Q: How does a small protein cover a surface that is greasy in the middle and positively charged along one edge? That is the problem posed by this site on a polyketide cyclase from Actinomycetes. Here are the target and a 93-residue starting minibinder.

Target sequence: MGEREYSVWIQAAPNRVWSVYVDPARLPEWQTGRPVVGDLTGPPGSRGSGYTSRRGPLRARTTVVSSDPPRELVTRTEAYFGLAFDVTSVLTERGGGTDLVVRATTHWRPRLAPVGALVEAAILSPREARKELANLKILVEGEESGPSSPGLPLS

Starting binder sequence: SPEQVERIRRRIEALQGDVRELQRAVDAASAANAGDPRKQRIYREIQQMLAIIAMALSIELADVEDEPDEVAVDDAPLEDVDRKLRALRRSLQ

The two are predicted to dock like this:
Amino acid sequence: MGEREYSVWIQAAPNRVWSVYVDPARLPEWQTGRPVVGDLTGPPGSRGSGYTSRRGPLRARTTVVSSDPPRELVTRTEAYFGLAFDVTSVLTERGGGTDLVVRATTHWRPRLAPVGALVEAAILSPREARKELANLKILVEGEESGPSSPGLPLS
Amino acid sequence: SPEQVERIRRRIEALQGDVRELQRAVDAASAANAGDPRKQRIYREIQQMLAIIAMALSIELADVEDEPDEVAVDDAPLEDVDRKLRALRRSLQ
């Protein structure tokens, strides 16, 4: 059973970060590999809602286990070889923006799968996780800047 | 441990080579047995397993190269993969 934690600070209010982060339709805009998302059930980000995602040979089903907008989201993803992992995401207002802290924990790992540990390590990849959170930051902050004209709100 | 990181990197690269060799072998076996549906099911399962291993190894190699202090994989998982690949090789002979 493995566990990793990653974080990013985003210059946007928690509600804004939340609206992008929890929306399965937005995943291809910031996640590496631009997953194909389908089989959506329930309102995005609500408890019990879910979706499937596919990236090359990798397919997974994600379900929202609990949701406290805009502060905390817990999802469960079921992937190959009976592997499952939970992702706990906590959004905290700080310094006029949002700290997003993401913790991934693997559960229900099949002990008989001969390559399960390698796949688990790939799921918990720090390079991929940091890249995705950086992409999310760029996406959200780009929307906060608004139009390309000189009247930027931050000026 | 720079020595440990370099050893892991070399081990991953060796496994990537083994995967490519097996992909070529199973593709050849599939072509040679195109008329046998039972064998085709077996070859597709092997091909899918090899594709998953190949993707996972690629991700781990990038982690070792870019995030060496946070590498999660060690010798035991790589030994399990090696054992699996050797078993697959024997089944294709």

A: The greasy part of the target includes Leu58, Phe81, Val115, Leu118 and Ala122, and the charged edge includes Arg127 and Arg130. In the starting model, the binder's helix 2 lies across both. Its Ile52, Ile53, Leu57 and Ile59 cover nonpolar residues, while its Asp66 and the loop residue Glu67 form salt bridges with Arg127 and Arg130. Helix 3 adds contacts from Pro77, Val81 and Lys84. Everything discussed here, shapes and outcomes alike, is computed, and no experiment has tested it.

Q: Start with M49Y/D63T, both on helix 2. The binder's Met49 packs against the target's Phe81, and its Asp63 hydrogen-bonds to Ser125. What is the expected affinity change?

A: A decrease, so the starting design stays the baseline. Neither new side chain can be placed with confidence, so the old contacts can't be assumed to survive. Threonine has no charge and tyrosine is a bulky aromatic, but this double mutant can't show which substitution does the harm.

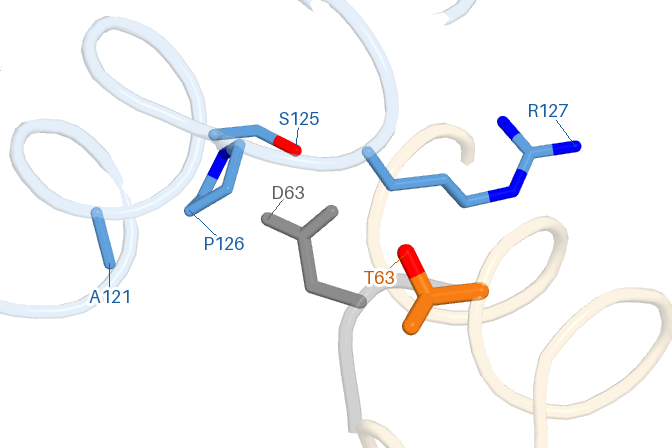
Close-up of D63T, with the old side chain in gray, the new one in orange and the target's Ala121, Ser125, Pro126 and Arg127 in blue. Here and below, any dashes link polar atoms that lie close in one sampled model; the discussion ignores those that don't recur across predictions.

Q: Next is I59V/D80F. Ile59, on helix 2, packs on the target's Ala122, while Asp80, on helix 3, only grazes Pro114. Following the two substitutions, how does the binder compare with the baseline?

A: It is predicted to bind far worse, and the baseline stands. Valine is still nonpolar, only slightly smaller, while phenylalanine swaps a charge for a large aromatic ring. Neither is placed reliably in the model, so the contacts don't explain the size of the drop or divide the blame.

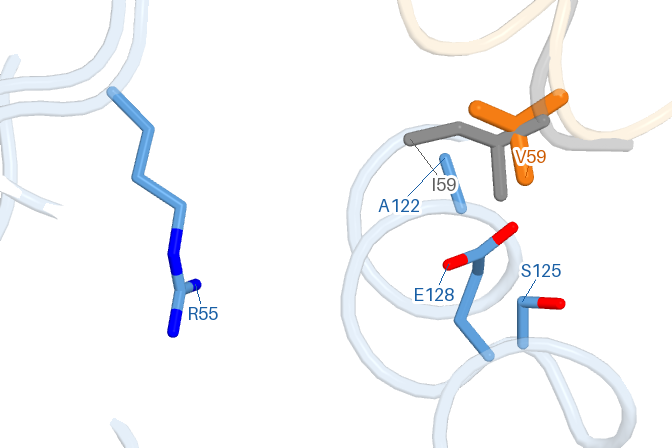
Close-up of I59V beside the target's Arg55, Ala122, Ser125 and Glu128.

Q: L57N is a single substitution in the middle of helix 2, where Leu57 packs on the target's Leu118. Does it compromise predicted binding?

A: Yes, by a wide margin, and the baseline is unchanged. The asparagine has no dependable position in the model. A likely reason is polarity: leucine suits a greasy neighbor such as Leu118, whereas asparagine brings a polar group that Leu118 can't satisfy.

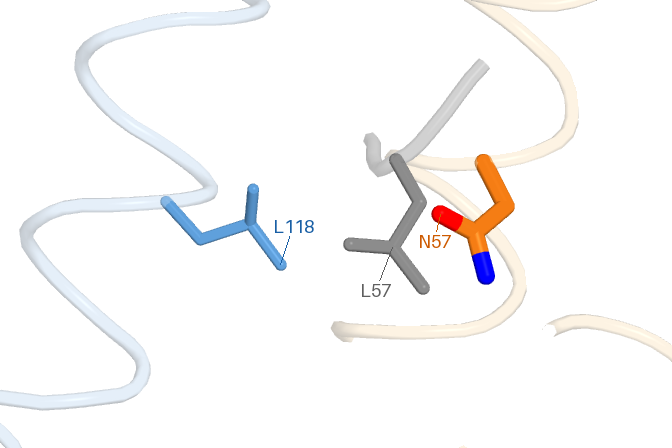
Close-up of L57N beside the target's Leu118.

Q: Now evaluate A56V/P77I. Ala56, on helix 2, touches the target's Leu118, and Pro77, on helix 3, touches Ala117. Better binder, worse binder, or equivalent?

A: A worse binder, by prediction, so it is not carried forward. Yet Val56 gains contacts, reaching the target's Val119 and Ala122 as well as Leu118, while Ile77 moves to Ala121. The whole binder shifts: Met49 trades Phe81 for Val115, Ala51 leaves Pro57 and Ile52 leaves Leu58. The added bulk may be what displaces it, though the pair can't say at which position.

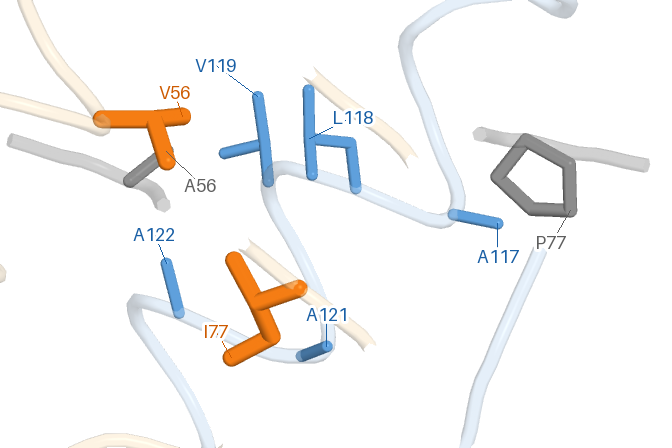
Close-up of A56V and P77I beside the target's Ala117, Leu118, Val119, Ala121 and Ala122.

Q: I42K/A72R changes two residues with no steady target contact, Ile42 on helix 2 and Ala72 in the loop before helix 3. Does the pair hurt predicted binding?

A: No, it helps, and this mutant becomes the baseline. Lys42 still touches nothing steadily. Arg72 now packs on the target's Pro126, although it also sits near Arg4, a like charge that should be unfavorable. Elsewhere, the binder's Glu45 gains a salt bridge with Arg111, and Met55 loses Pro57. Arginine's longer side chain may help by reaching the target, but the two substitutions were never separated.

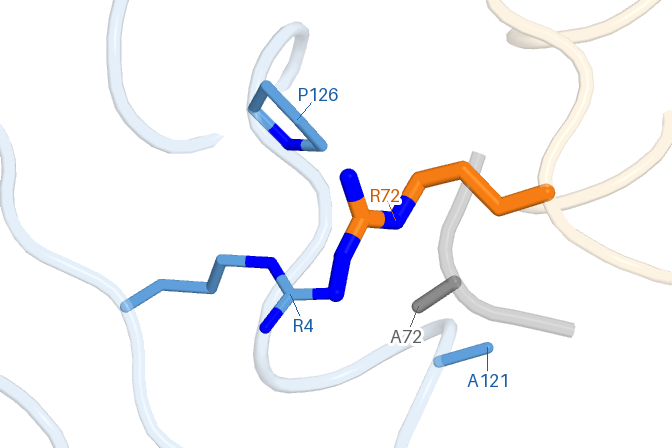
Close-up of A72R beside the target's Arg4, Ala121 and Pro126.

Q: E60V is on helix 2. Glu60 packs on the target's Leu118 and Ala121 and hydrogen-bonds to the backbone of Ala122. Rank the mutant against the baseline: which is predicted to bind more strongly?

A: The mutant, by a large margin, and it becomes the new baseline. Val60 gives up the hydrogen bond but packs on Leu118, Ala121 and Ala122 together. The probable reason is that a nonpolar side chain suits this greasy spot better than a charged one. Nearby, the binder's Asp63 gains a hydrogen bond to the backbone of Arg127 and packs on Ser125 and Pro126, while Glu45 loses its salt bridge with Arg111.

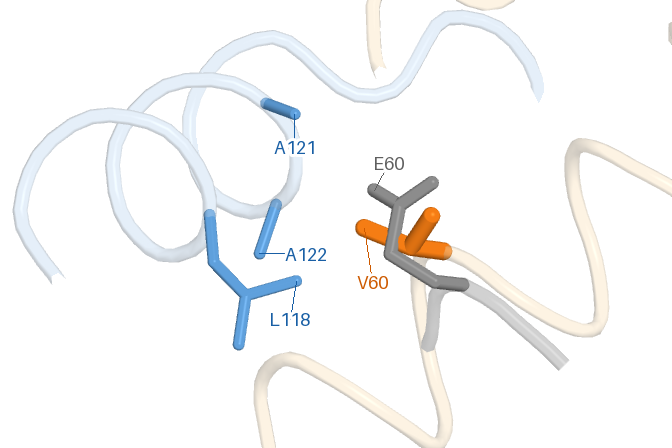
Close-up of E60V beside the target's Leu118, Ala121 and Ala122.

Q: What is the expected affinity change for Q48E, near the start of the helix 2 contact surface? Gln48 packs on the target's Tyr80 and Phe81.

A: None to speak of, and the baseline stays. Glu48 gives up Phe81 but keeps Tyr80, now with a hydrogen bond to it. That exchange may roughly balance, which would suit a position where a polar side chain already works.

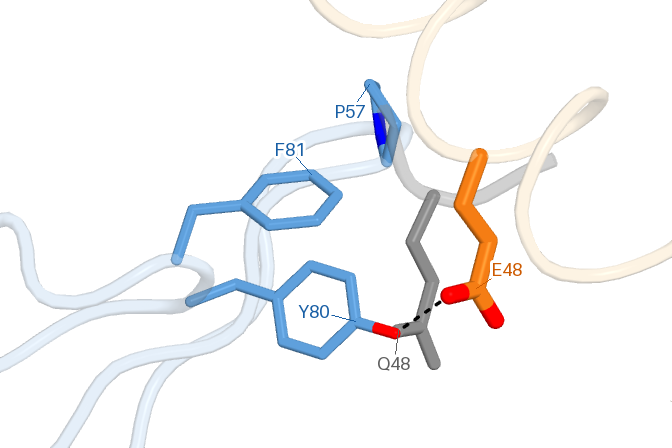
Close-up of Q48E beside the target's Pro57, Tyr80 and Phe81.

Q: Following I53L/D80S, how does the binder compare with the baseline? Ile53 packs on the target's Val115 from helix 2, and Asp80 now packs on Pro114 from helix 3.

A: It is predicted to bind comparably, so the baseline is kept. Leu53 still covers Val115, as expected from two nonpolar side chains of equal size. Ser80 only brushes Pro114 and Val115, and the binder's Lys84 loses Pro114, with no visible penalty overall.

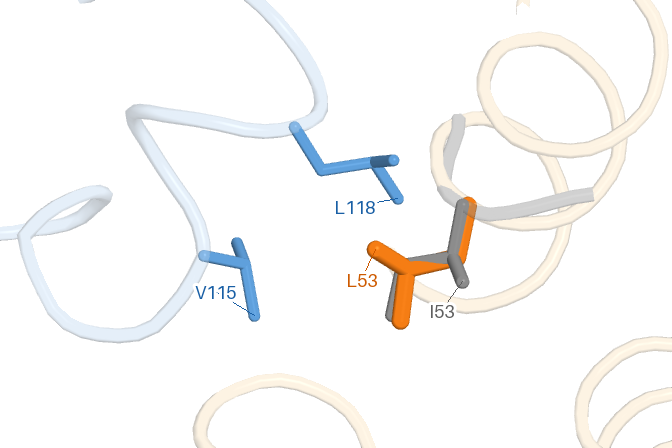
Close-up of I53L beside the target's Val115 and Leu118.

Q: I53Y/A56Y puts two tyrosines on helix 2, one in place of Ile53 on the target's Val115 and one in place of Ala56 on Leu118 and Val119. Does this compromise predicted binding?

A: Yes, severely, and the baseline remains. Neither tyrosine can be placed with confidence. Two large rings where an isoleucine and a small alanine had fitted probably create crowding, but the result belongs to the pair.

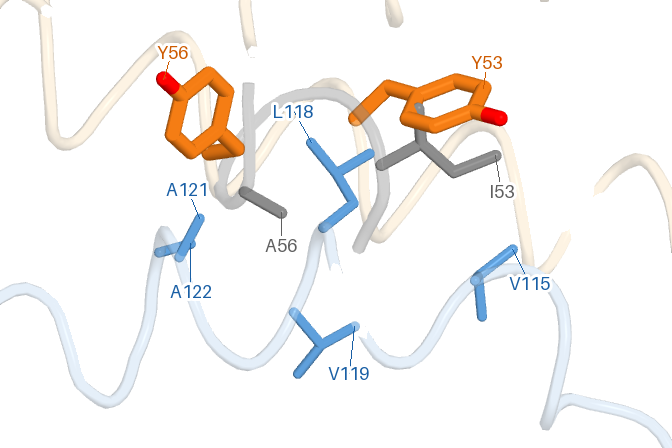
Close-up of I53Y and A56Y beside the target's Val115, Leu118, Val119, Ala121 and Ala122.

Q: Evaluate E45A/V60Q, both on helix 2: better, worse or equivalent? Glu45 lightly touches the target's Phe81, and Val60 packs on Leu118, Ala121 and Ala122.

A: A far worse binder, by prediction, so the baseline holds. Ala45 makes no steady contact, and Gln60 keeps Leu118 and Ala121 but loses Ala122. A polar side chain on this greasy patch is a plausible cause, though the loss of Glu45 could contribute.

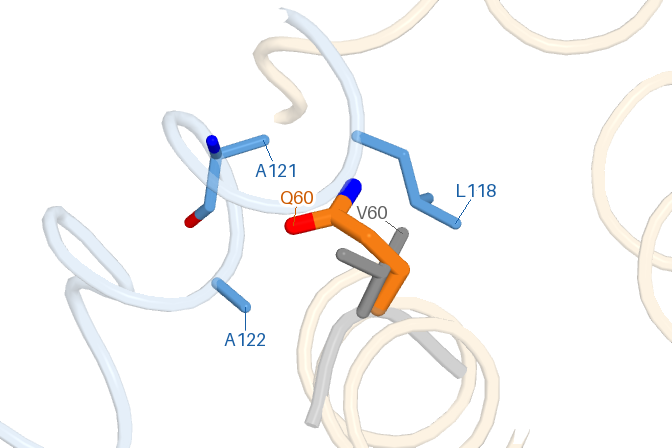
Close-up of V60Q beside the target's Leu118, Ala121 and Ala122.

Q: V60P tests the same helix 2 position alone, again starting from a valine that packs on the target's Leu118, Ala121 and Ala122. Does it hurt predicted binding?

A: Yes, badly, and the baseline is unchanged. Pro60 is nonpolar too, but it barely reaches Leu118 and Ala122. The binder's Asp63 also loses Ser125, Pro126 and its hydrogen bond to the backbone of Arg127. Proline tends to disrupt a helix when placed inside one, which could explain why the damage spreads.

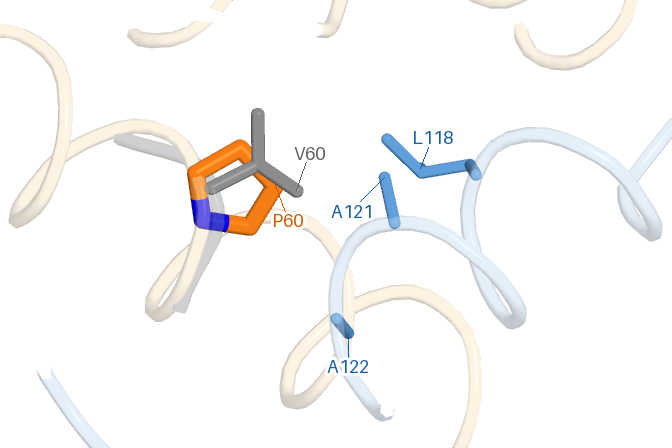
Close-up of V60P beside the target's Leu118, Ala121 and Ala122.

Q: E45R reverses a charge on helix 2, where Glu45 only skims the target's Phe81. Rank it against the baseline: which is predicted to bind more strongly?

A: Neither; they look equivalent, and the baseline stays. Arg45 packs more fully on Phe81 but sits near Arg111, which has the same charge. Those two effects may offset each other.

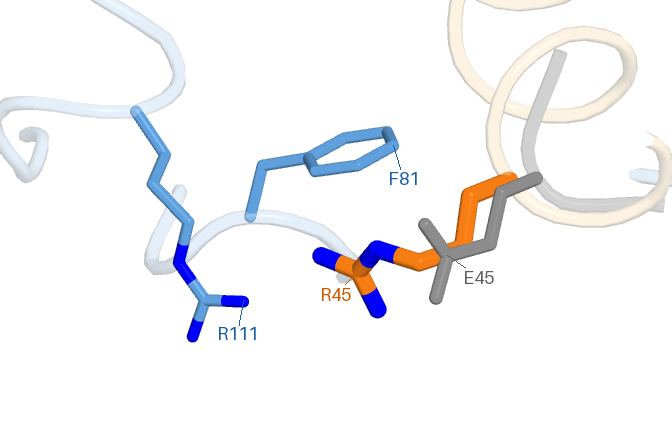
Close-up of E45R beside the target's Phe81 and Arg111.

Q: What is the expected affinity change for I52N/D80E? On helix 2, Ile52 packs on the target's Leu58, Phe81 and Val119. On helix 3, Asp80 packs on Pro114.

A: A large decrease, so the baseline is retained. Asn52 holds Leu58 and Phe81 but loses Val119. Glu80 keeps Pro114, while the binder's Lys84 loses it. Placing a polar side chain among nonpolar residues is the likelier cause, but D80E came along and can't be excluded.

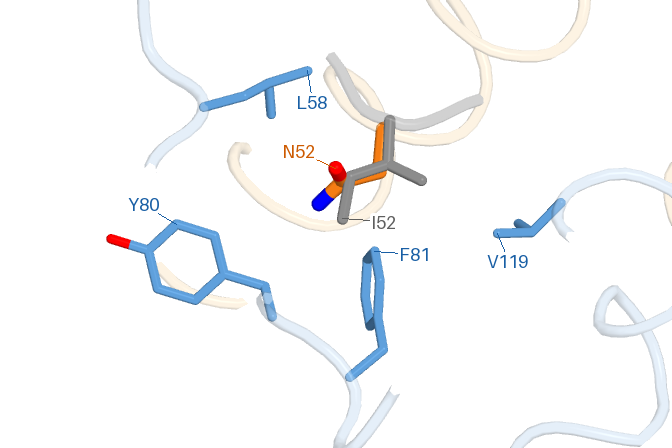
Close-up of I52N beside the target's Leu58, Tyr80, Phe81 and Val119.

Q: Following M49R, how does the binder compare with the baseline? Met49, on helix 2, packs on the target's Phe81.

A: It is predicted to bind worse, and the baseline stands. Arg49 still packs on Phe81, so that contact doesn't reveal the problem. Lys84 does lose Pro114. Exchanging a nonpolar side chain for a charged one is a reasonable suspect.

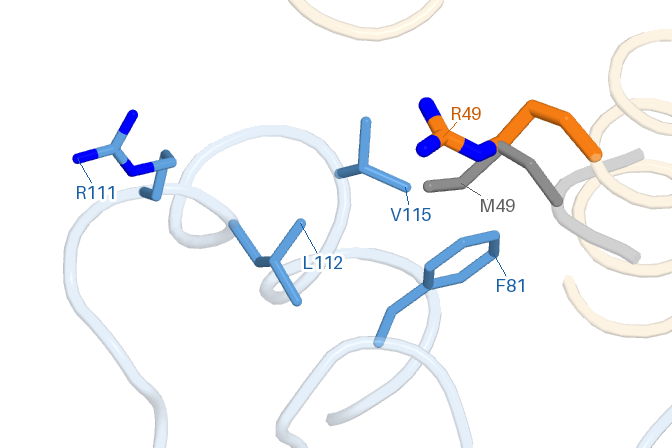
Close-up of M49R beside the target's Phe81, Arg111, Leu112 and Val115.

Q: M49L keeps that helix 2 position nonpolar, again replacing the methionine on the target's Phe81. Does it compromise predicted binding?

A: No, it matches the baseline, which therefore stays. Leu49 touches Phe81 and Val115 only lightly. Keeping the greasy character may be enough here, even with looser contact.

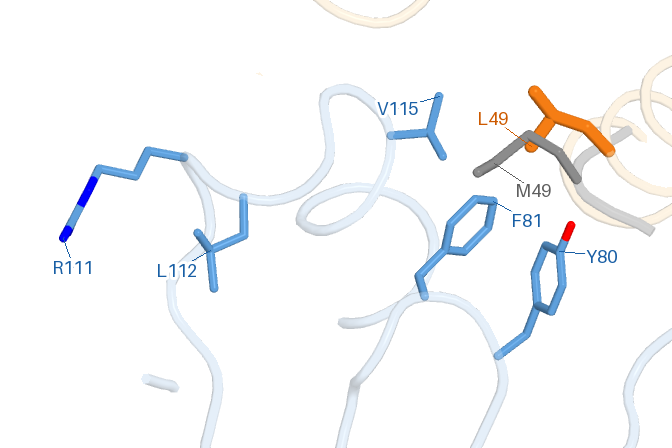
Close-up of M49L beside the target's Tyr80, Phe81, Arg111, Leu112 and Val115.

Q: Evaluate A56L, a single substitution on helix 2, where Ala56 packs on the target's Leu118 and Val119. Better, worse or equivalent?

A: A far worse binder, by prediction, leaving the baseline in place. Leu56 keeps both contacts and adds Leu58, so a tally of neighbors would mislead. The likely trouble is size: leucine is much bulkier than alanine and may crowd the interface.

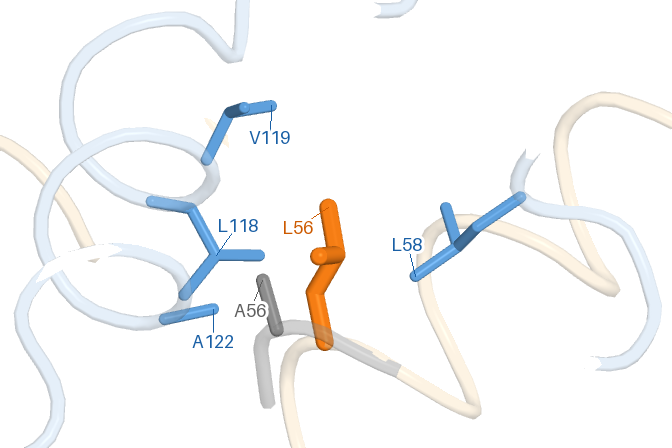
Close-up of A56L beside the target's Leu58, Leu118, Val119 and Ala122.

Q: E70F/D80Y joins a loop change to one on helix 3. Glu70 forms salt bridges with the target's Arg4 and Arg130 and packs on Pro126, and Asp80 packs on Pro114. Does the pair hurt predicted binding?

A: Yes, it does, and the baseline is kept. Phe70 still packs on Pro126, and its backbone hydrogen-bonds to Arg4, but both salt bridges are gone. Tyr80 barely meets Pro114. Losing a negative charge between two arginines probably matters, though D80Y may share the blame.

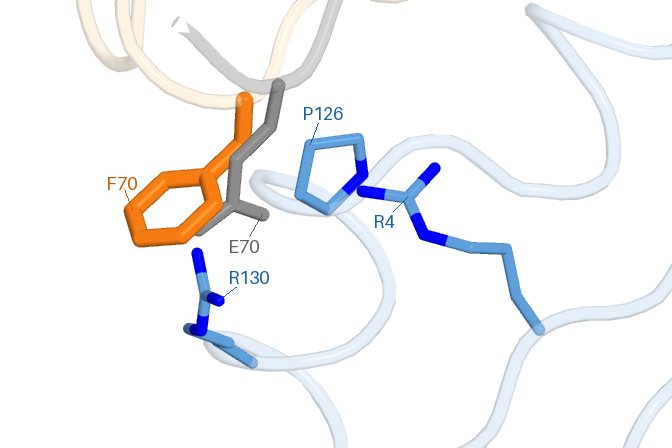
Close-up of E70F beside the target's Arg4, Pro126 and Arg130.

Q: V60L/R72A changes helix 2 and the loop. Val60 packs on the target's Leu118, Ala121 and Ala122, while Arg72 packs on Arg4 despite the like charge. Which is predicted to bind more strongly, mutant or baseline?

A: The baseline, so it is carried through. Leu60 keeps all three contacts, while Ala72 barely touches Arg4 and Ala121. The binder's Asp63 loses Pro126 and its hydrogen bond to the backbone of Arg127, and Glu67 loses Pro126. The shorter side chain at 72 or the larger one at 60 could be responsible.

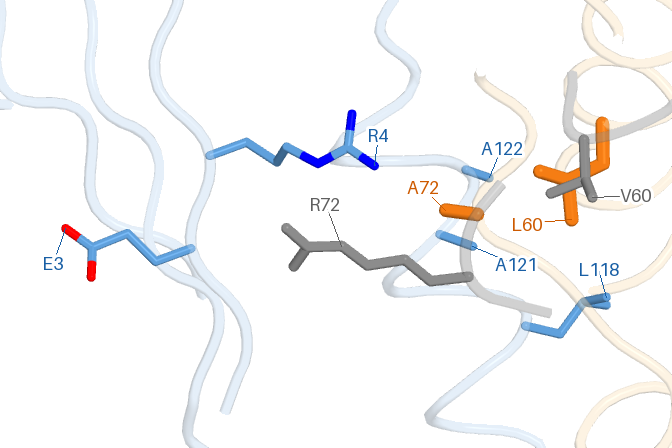
Close-up of V60L and R72A beside the target's Glu3, Arg4, Leu118, Ala121 and Ala122.

Q: Which design is the overall best, and what does it keep?

A: The best is the start plus I42K, A72R and E60V, predicted to bind far better than the starting design.

Final binder sequence: SPEQVERIRRRIEALQGDVRELQRAVDAASAANAGDPRKQRKYREIQQMLAIIAMALSIVLADVEDEPDEVRVDDAPLEDVDRKLRALRRSLQ

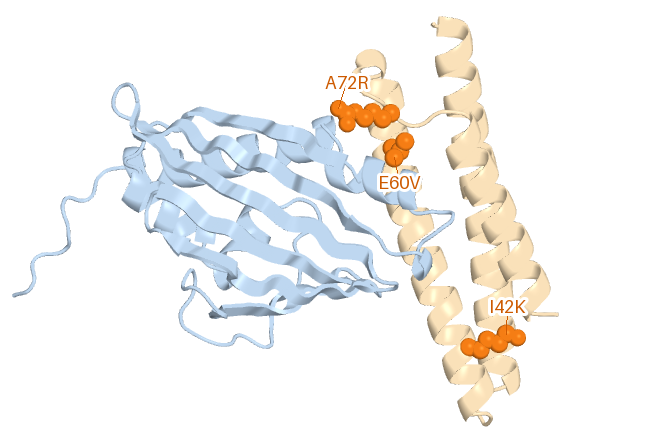
The whole final complex, with the target in pale blue, the binder in pale orange and the side chains that differ from the start as orange spheres.

Q: So what does this target want from a binder?

A: The predictions favor a greasy helix 2 with a negatively charged end. Leu57 should stay nonpolar against the target's Leu118, and Ile52 probably should too, near Leu58, Phe81 and Val119. Position 53 accepts isoleucine or leucine against Val115. Position 49 accepts methionine or leucine near Phe81, but not arginine.

Position 60 has the clearest lesson: valine suits Leu118, Ala121 and Ala122, while glutamate and proline are each far worse alone. Glutamine and leucine also did poorly there, but only alongside other changes. Position 56 wants to stay small: leucine alone is strongly disfavored, and valine and tyrosine failed in pairs.

At the charged edge, Asp66, Glu67 and Glu70 pair with the target's arginines. Only Glu70 was changed, and its loss coincided with weaker predicted binding. Asp63 also looks worth keeping for its hydrogen bonds, though it too was tested only in a pair. Arg72 appears in the best design despite its like-charged neighbor Arg4, but its own share of the gain is unknown.

Positions 45 and 48 are more forgiving, as each tolerated a change of charge. What to avoid, then, is polarity in the greasy center, bulk at 56, proline at 60, and judging a substitution by how many neighbors it touches.